Q: The target is a bacterial RecA/RadA recombinase: MTAVYKQRGDAIDYTPDVDVTAGDVVVQGDLVGIAKLDIAAGELGALAVVGVFDVPKATGVGEAIAAGAKLYWDEVDSQATTSDGSGANKYMGKCILAAGDDDTAVRLRLSP

The starting antibody Fv, numbered sequentially along each chain, is: VH: EVQLVESGGGLVQPGGSLRLSCAASGFTFSNYWMNWVRQAPGKGLEWVGQIRIEIQRYTTHYAESVKGRFTISRDDSKNSLYLQMNSLKTEDTAVYYCARSQSGKKNPSYWGQGTTVTVSS VL: DIVMTQTPLSLSVTPGQPASISCKSSQSVEVSKVYSRLNWVLQKPGQSPQRLIYEASNRDSGVPDRFSGSGSGTDFTLKISRVEAEDVGVYYCMQDLKLITFGQGTKLEIK

In silico complex, binder last:
């Protein structure tokens, strides 16, 4: 047996070691997902791995993000960035609506 | 231009409480992470804690020396940062600075003038 | 906690001469060997602190180019190529990888 269809995969099963709050970004190796609901530690929940989300971004001069830009998750500062940090920041999808210098969020199309 | 003005310092007995305020102007306060940093007389700088912004659910972080005793809050509608200090100890005696963290970085980049807290019998 | 250790704690420099301050962290402050969460802060006499350098080597706006930062991992250096009278004060290194911690400070004096 080589491959067996299980599900469409817009969301995946996830059992966290610590409590997860709705809106948390979860990185598992190179896979970036977003919890849409609270998940208690040790309980089975789900992570979205596709979808459109507003995620935090840095503000200030030079922090504007163009539509179509690749986005990476900065776990240290808990925000999206256009820098891959030489592999430290995992790819999470693309910006679908340009964000200005002073915008605190960027609109992400989440993609595995 | 950018201004951070601390207030609320004073003399308090050990075990007492005090609430510090920081009034911000000259920038969009709600877009910046905010810190408290203190300096005991004749000593170096010690970070006290930080509060993030609305999209990050105003999460707070504290130095171990103050965790459980101090609470940081902000009111974006009033451009104000607060520090509630409970169960004060003599080692909390310091000048307390309000400090702004620059774009996506934890480190404070702009500092106020400070307000003095003295914890003494 | 990441402990930051500065040397020397006091430095007396003739005007126009170079100065060098060392900062060591108890743990690496690098992010994936790309950049370091290491900063330098100056507190001039009677003034509030001001950030000089972020990410080990980037000067803040308005900081003269005689200030330079270098280093990686756990070992960092602040250099002043030609010390001027206005450079007097206490210099702190500070990490912001895990919470925030400062070094003890290095007092720079003119002599």
């Amino acid at each position: 047996m080589t491959a067996v269809y299980k599900q469409r995969g817009d969301a995946i099963d996830y059992t966290p070691d610590v409590d997860v709050t709705a809106g948390d970004v979860v990185v598992q190796g190179d896979l970036v997902g977003i919890a849409k609901l609270d998940i208690a530690a040790g309980e089975l929940g789900a992570l979205a791995v596709v979808g459109v989300f507003d995620v935090p971004k840095a503000t200030g001069v030079g922090e504007a993000i163009a539509a179509g830009a690749k986005l990476y998750w900065d776990e240290v500062d808990s925000q999206a960035t256009t820098s891959d940090g030489s592999g430290a920041n995992k790819y999470m999808g693309k910006c679908i609506l340009a964000a200005g210098d002073d915008d605190t969020a960027v609109r992400l199309r989440l993609s595995p | 231009e950018v201004q951070l003005v601390e207030s609320g310092g004073g003399l308090v007995q050990p075990g007492g409480s005090l609430r510090l305020s920081c009034a911000a102007s000259g920038f969009t306060f709600s877009n910046y992470w905010m810190n408290w940093v203190r300096q005991a007389p004749g000593k170096g700088l010690e970070w006290v804690g930080q509060i993030r912004i609305e999209i990050q659910r105003y999460t707070t972080h504290y130095a171990e020396s103050v965790k459980g005793r101090f609470t940081i809050s902000r009111d974006d509608s009033k451009n104000s940062l607060y520090l509630q200090m409970n169960s004060l100890k003599t080692e909390d005696t310091a000048v307390y600075y309000c400090a702004r963290s620059q774009s996506g970085k934890k480190n404070p980049s702009y500092w106020g003038q400070g307000t003095t807290v003295t914890v003494s019998s | 906690d990441i402990v930051m250790t500065q040397t020397p704690l006091s430095l007396s420099v003739t005007p126009g001469q170079p100065a060098s301050i060392s900062c060591k962290s108890s743990q690496s402050v690098e992010v994936s060997k790309v950049y370091s969460r290491l900063n330098w802060v100056l507190q001039k006499p009677g003034q509030s602190p001001q950030r000089l350098i972020y990410e080990a080597s980037n000067r803040d706006s308005g900081v003269p180019d005689r200030f330079s930062g270098s280093g990686s991992g756990t070992d960092f250096t602040l250099k002043i190529s030609r010390v001027e009278a206005e450079d007097v004060g206490v210099y702190y290194c500070m990490q912001d990888l895990k919470l925030i911690t400062f070094g003890q400070g290095t007092k720079l004096e003119i002599k």

A: None of these binders has been made or tested; all structures and binding outcomes are predictions.

Q: I'm thinking about VH Gly104Leu/VL Arg37Ser. Worth it?

A: Probably not; binding is predicted to fall sharply. In the starting design, the backbone of VH Gly104 in CDR-H3 hydrogen-bonds to target Gln79, and VL Arg37 in CDR-L1 forms a salt bridge with target Asp77. The variant cannot be placed reliably. Leucine may crowd the loop, and serine cannot supply the charge.

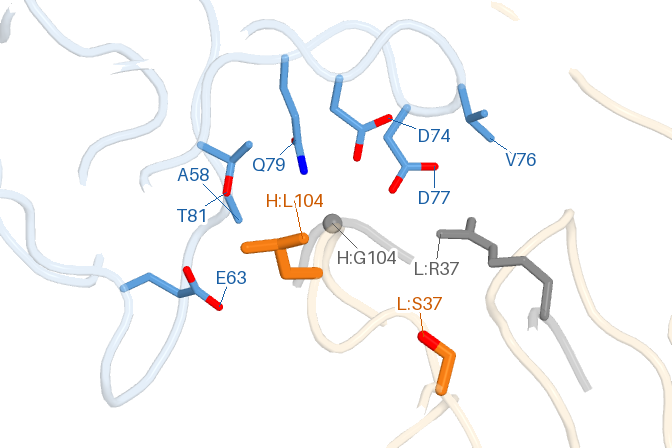
VH Gly104Leu/VL Arg37Ser near target Asp77 and Gln79, with old side chains gray, new ones orange and target residues blue. Dashes in these pictures mark polar contacts in a single prediction; the description keeps to bonds found in a majority of the models.

Q: Does VH Trp33Pro/Ser103Asn undermine what the starting design does well?

A: Yes, predicted binding is weaker. VH Trp33 in CDR-H1 originally rests against target Asp77, and VH Ser103 in CDR-H3 against target Thr59. The new contacts are uncertain, but proline removes a broad aromatic surface and could distort the backbone.

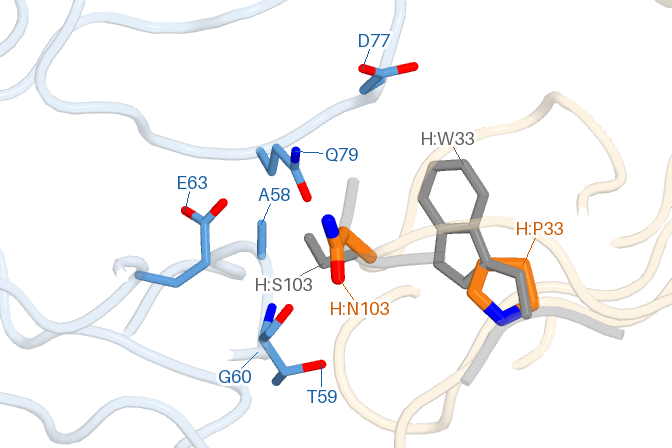
VH Trp33Pro/Ser103Asn near target Thr59 and Asp77.

Q: Does binding get worse or better with VH Asn31Ser/Ile53Phe?

A: Better, the predictions say, and this becomes the working design. VH Asn31 touches target Thr104, whereas serine lies against target Thr59 and Asp102 and hydrogen-bonds with both. Nearby VH Thr28 also gains a hydrogen bond to target Asp102, though VH Gly104 loses its bond to target Gln79. In CDR-H2, VH Phe53 keeps isoleucine's contact with target Thr104. The smaller serine may let CDR-H1 settle closer, but either edit could be responsible.

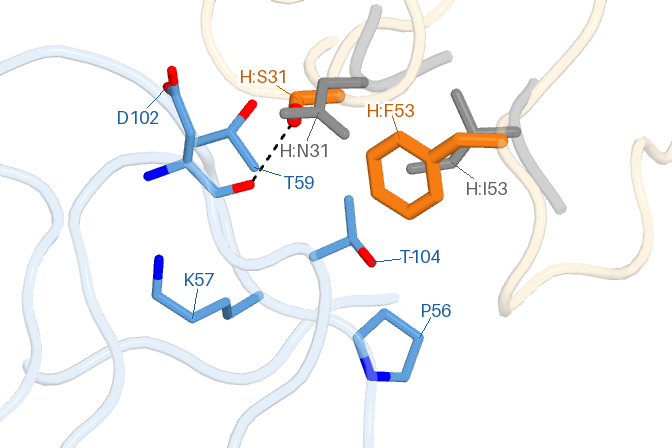
VH Asn31Ser/Ile53Phe near target Thr59, Asp102 and Thr104.

Q: Is VH Ser31Asn/Lys105Arg worth making?

A: Probably not; a large drop in binding is predicted. Asparagine keeps serine's hydrogen bonds but stops packing against target Asp102, and VH Thr28 loses its bond to that aspartate. At VH 105 in CDR-H3, lysine and arginine both just graze target Asp77, so the disturbed CDR-H1 seems the likelier cause.

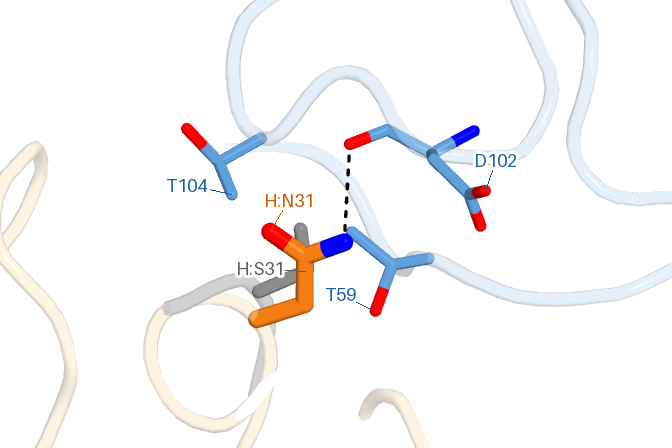
VH Ser31Asn near target Thr59, Asp102 and Thr104.

Q: Does VH Trp33Lys/VL Ser32Val undermine the working design?

A: Yes, severely, according to the prediction. VH Trp33 leans on target Asp77, and VL Ser32 in CDR-L1 on target Ala88; the variant has no dependable bound structure. Lysine could in principle pair with the aspartate, but the ring's shape may matter more, since both variants lacking it fare worse.

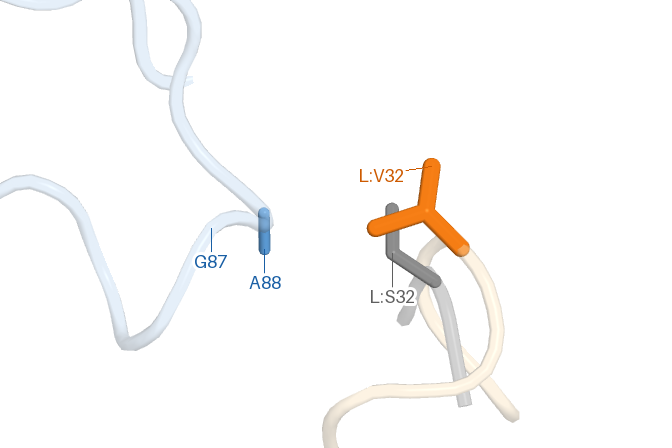
VL Ser32Val near target Gly87 and Ala88.

Q: Is binding worse or better with VL Val31Tyr/Ser32Gly?

A: Most likely neither; predicted binding is about the same, so the working design stays. In CDR-L1, tyrosine keeps valine's contact with target Val76, reaches target Ala88 and hydrogen-bonds to the backbone of target Glu75. Glycine gives up most of serine's contact with target Ala88. The gain and loss may cancel.

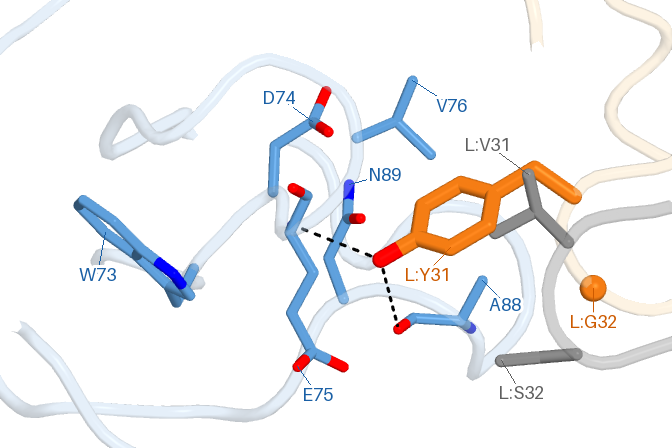
VL Val31Tyr/Ser32Gly near target Glu75, Val76 and Ala88.

Q: Would VH Tyr32Gly/Gly104Asp be worthwhile?

A: Probably not; binding is expected to fall steeply. VH Tyr32 in CDR-H1 only brushes target Thr59, Gly60 and Asp102, as VH Gly104 does target Asp77 and Gln79. The variant's placement is uncertain. Losing tyrosine may loosen its loop, while aspartate adds bulk and negative charge near target Asp77.

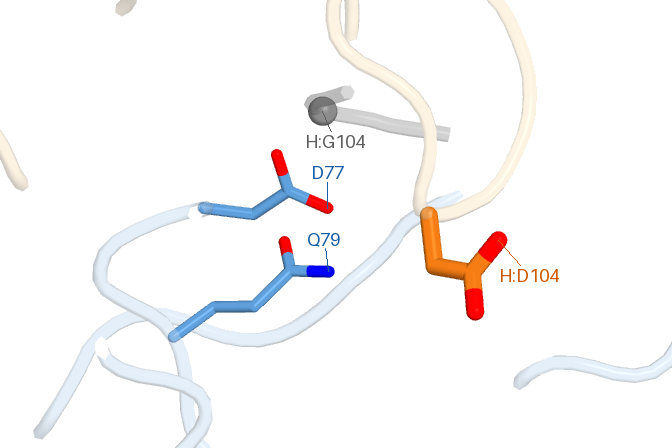
VH Gly104Asp, overlaid on the earlier design's pose, near target Asp77 and Gln79.

Q: Does VH Glu54Lys/Ile55Phe undercut what already works?

A: No, it builds on it: predicted binding improves, and both CDR-H2 edits join the working design. VH Phe55 keeps isoleucine's contacts with target Val55, Pro56 and Ala105, and trades target Thr104 for Asp54. A broad ring plausibly covers this largely nonpolar patch better. VH 54 has no lasting contact either way, though lysine's charge might suit the acidic target from a distance.

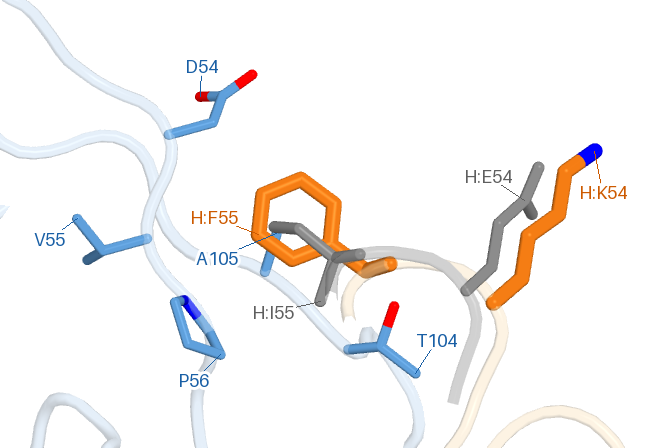
VH Glu54Lys/Ile55Phe near target Asp54, Val55, Pro56 and Ala105.

Q: Which way does binding go with VH Phe53Met/VL Arg37Phe?

A: It is predicted to get far worse. VH Phe53 sits against target Thr104, and VL Arg37 pairs with target Asp77. No trustworthy arrangement emerges for the variant. Phenylalanine cannot form that salt bridge, a loss shared with the earlier serine edit, though methionine may also contribute.

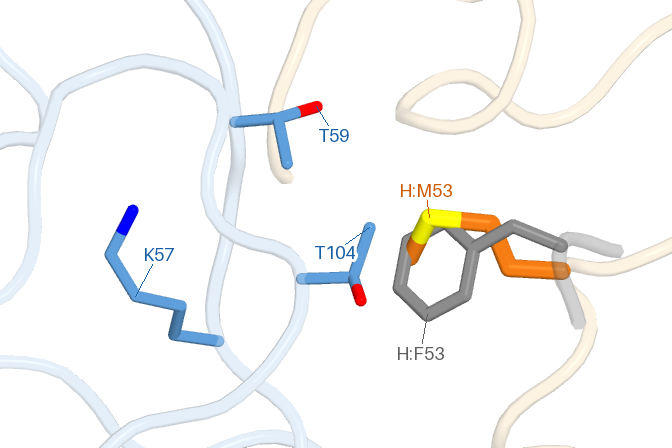
VH Phe53Met, overlaid on the earlier design's pose, near target Lys57, Thr59 and Thr104.

Q: How about VH Ser31Asn/VL Val34Ile? Worth it?

A: Probably not; predicted binding is much weaker. In CDR-L1, isoleucine keeps valine's contact with target Ser86 and adds Gly87. Asparagine retains serine's hydrogen bonds but packs against target Thr104 instead of Thr59 and Asp102. VH Thr28 again loses its bond to target Asp102, suggesting that asparagine fits this loop poorly.

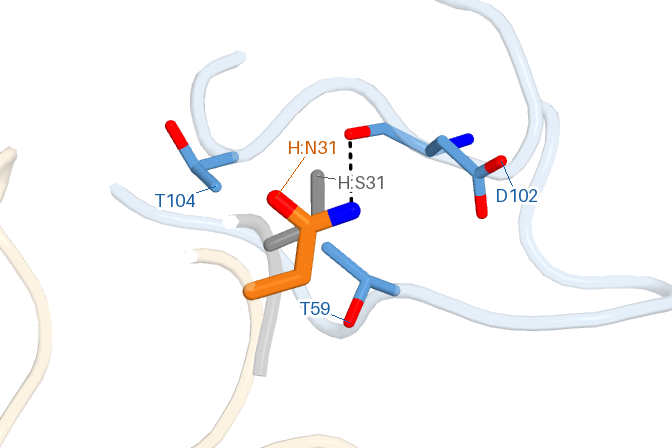
VH Ser31Asn beside target Thr59, Asp102 and Thr104.

Q: Does VH Thr28Ile/Ser31Pro undermine the working design?

A: Yes, the computed loss is large. Isoleucine cannot make threonine's hydrogen bond to target Asp102 and finds no stable contact. Proline touches target Thr104 but loses serine's bonds to Thr59 and Asp102. New contacts elsewhere, including CDR-H3 packing against target Thr59, apparently do not compensate.

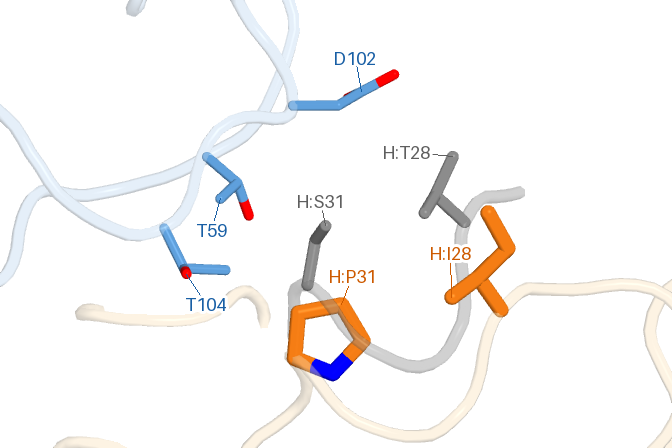
VH Thr28Ile/Ser31Pro near target Thr59, Asp102 and Thr104.

Q: Does VH Ser103Thr/VL Tyr35Val make binding worse or better?

A: Much worse, as modelled. In the working design, VH Ser103 hydrogen-bonds with target Thr59 and Gln79; threonine merely skims target Lys57, Ala58 and Thr59. In CDR-L1, valine loses tyrosine's faint contact with target Ala88. The binder shifts, gaining a salt bridge from VH Lys105 to target Glu63 but losing the CDR-H1 hydrogen bonds. Threonine's extra methyl may not fit.

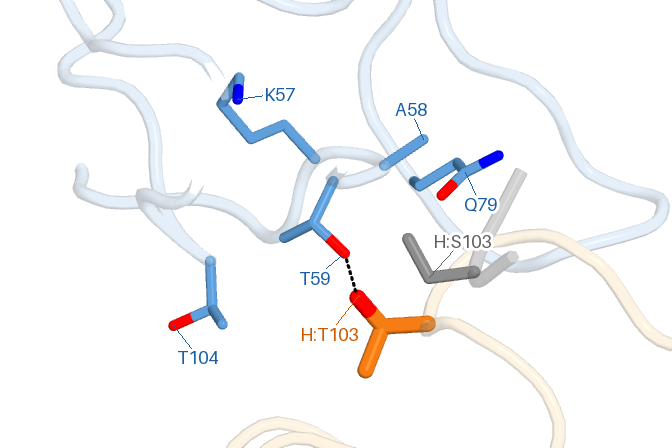
VH Ser103Thr near target Lys57, Ala58, Thr59 and Gln79.

Q: Is VH Arg57Leu/Ser103Leu worth a try?

A: Probably not; binding is predicted to drop greatly. VH Arg57 in CDR-H2 only lightly touches target Thr21 and Ala22, while VH Ser103 bonds with target Thr59 and Gln79. The leucines' contacts are unresolved, but losing serine's hydroxyl and adding bulk could explain the result.

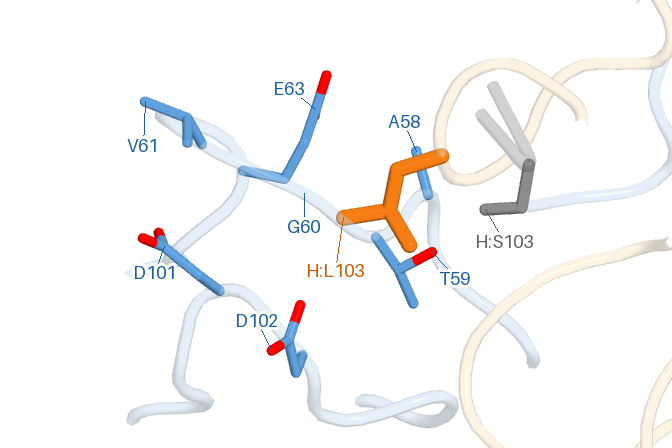
VH Ser103Leu, overlaid on the earlier design's pose, near target Ala58, Thr59 and Gly60.

Q: Does VL Ser32Arg/Leu99Lys undercut the working design?

A: No, it is predicted to strengthen binding, and both edits are kept. VL Arg32 retains serine's contact with target Ala88, hydrogen-bonds to its backbone and forms a salt bridge with target Glu75. These gains seem to outweigh the like charge of target Lys90, which it also lies against. VL Tyr35 and Arg37 gain packing against target Ala88 and Val76, respectively. VL 99 in CDR-L3 makes no persistent contact before or after, so arginine is the likelier contributor, though it is not tried alone.

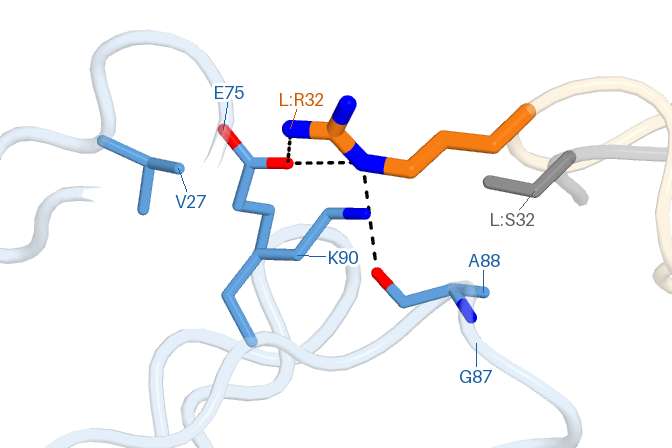
VL Ser32Arg near target Glu75, Ala88 and Lys90.

Q: Which design is best overall?

A: The one carrying VH Asn31Ser/Ile53Phe/Glu54Lys/Ile55Phe and VL Ser32Arg/Leu99Lys. It is predicted to bind far better than the start, with a confidently modelled interface: VH: EVQLVESGGGLVQPGGSLRLSCAASGFTFSSYWMNWVRQAPGKGLEWVGQIRFKFQRYTTHYAESVKGRFTISRDDSKNSLYLQMNSLKTEDTAVYYCARSQSGKKNPSYWGQGTTVTVSS VL: DIVMTQTPLSLSVTPGQPASISCKSSQSVEVRKVYSRLNWVLQKPGQSPQRLIYEASNRDSGVPDRFSGSGSGTDFTLKISRVEAEDVGVYYCMQDLKKITFGQGTKLEIK

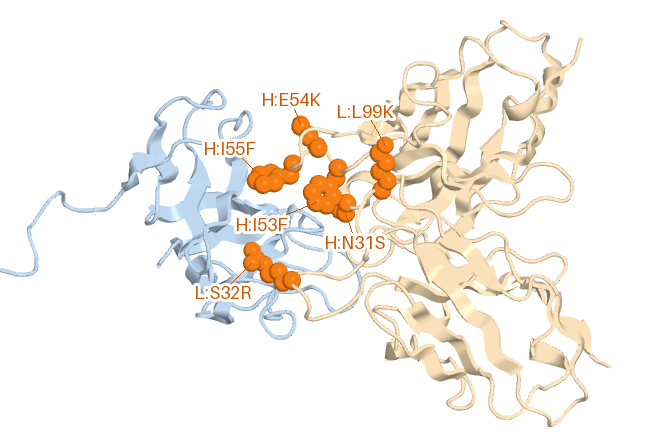
The final complex, with the target pale blue, the binder pale orange and side chains that differ from the start as orange spheres.

Q: What does this target want from a binder?

A: The edits come in pairs, so individual preferences are inferences. The predictions favor small hydroxyl side chains around target Thr59 and Asp102: VH Thr28, Ser31 and probably Ser103, although the last is not a clear contact in the final complex. They favor aromatic rings at VH 33 against target Asp77, VH 53 against target Thr104, and VH 55 over target Val55, Pro56 and Ala105. They also favor positive charges facing acidic residues, with VL Arg32 at target Glu75, and VL Arg37 and VH Lys106 at target Asp77. Beside these, nonpolar VL Val31 and Leu97 cover target Val76.

The predictions argue against enlarging VH Ser31, Ser103 or Gly104, putting proline at VH 31 or 33, and giving up the VH Trp33 ring or the VL Arg37 salt bridge.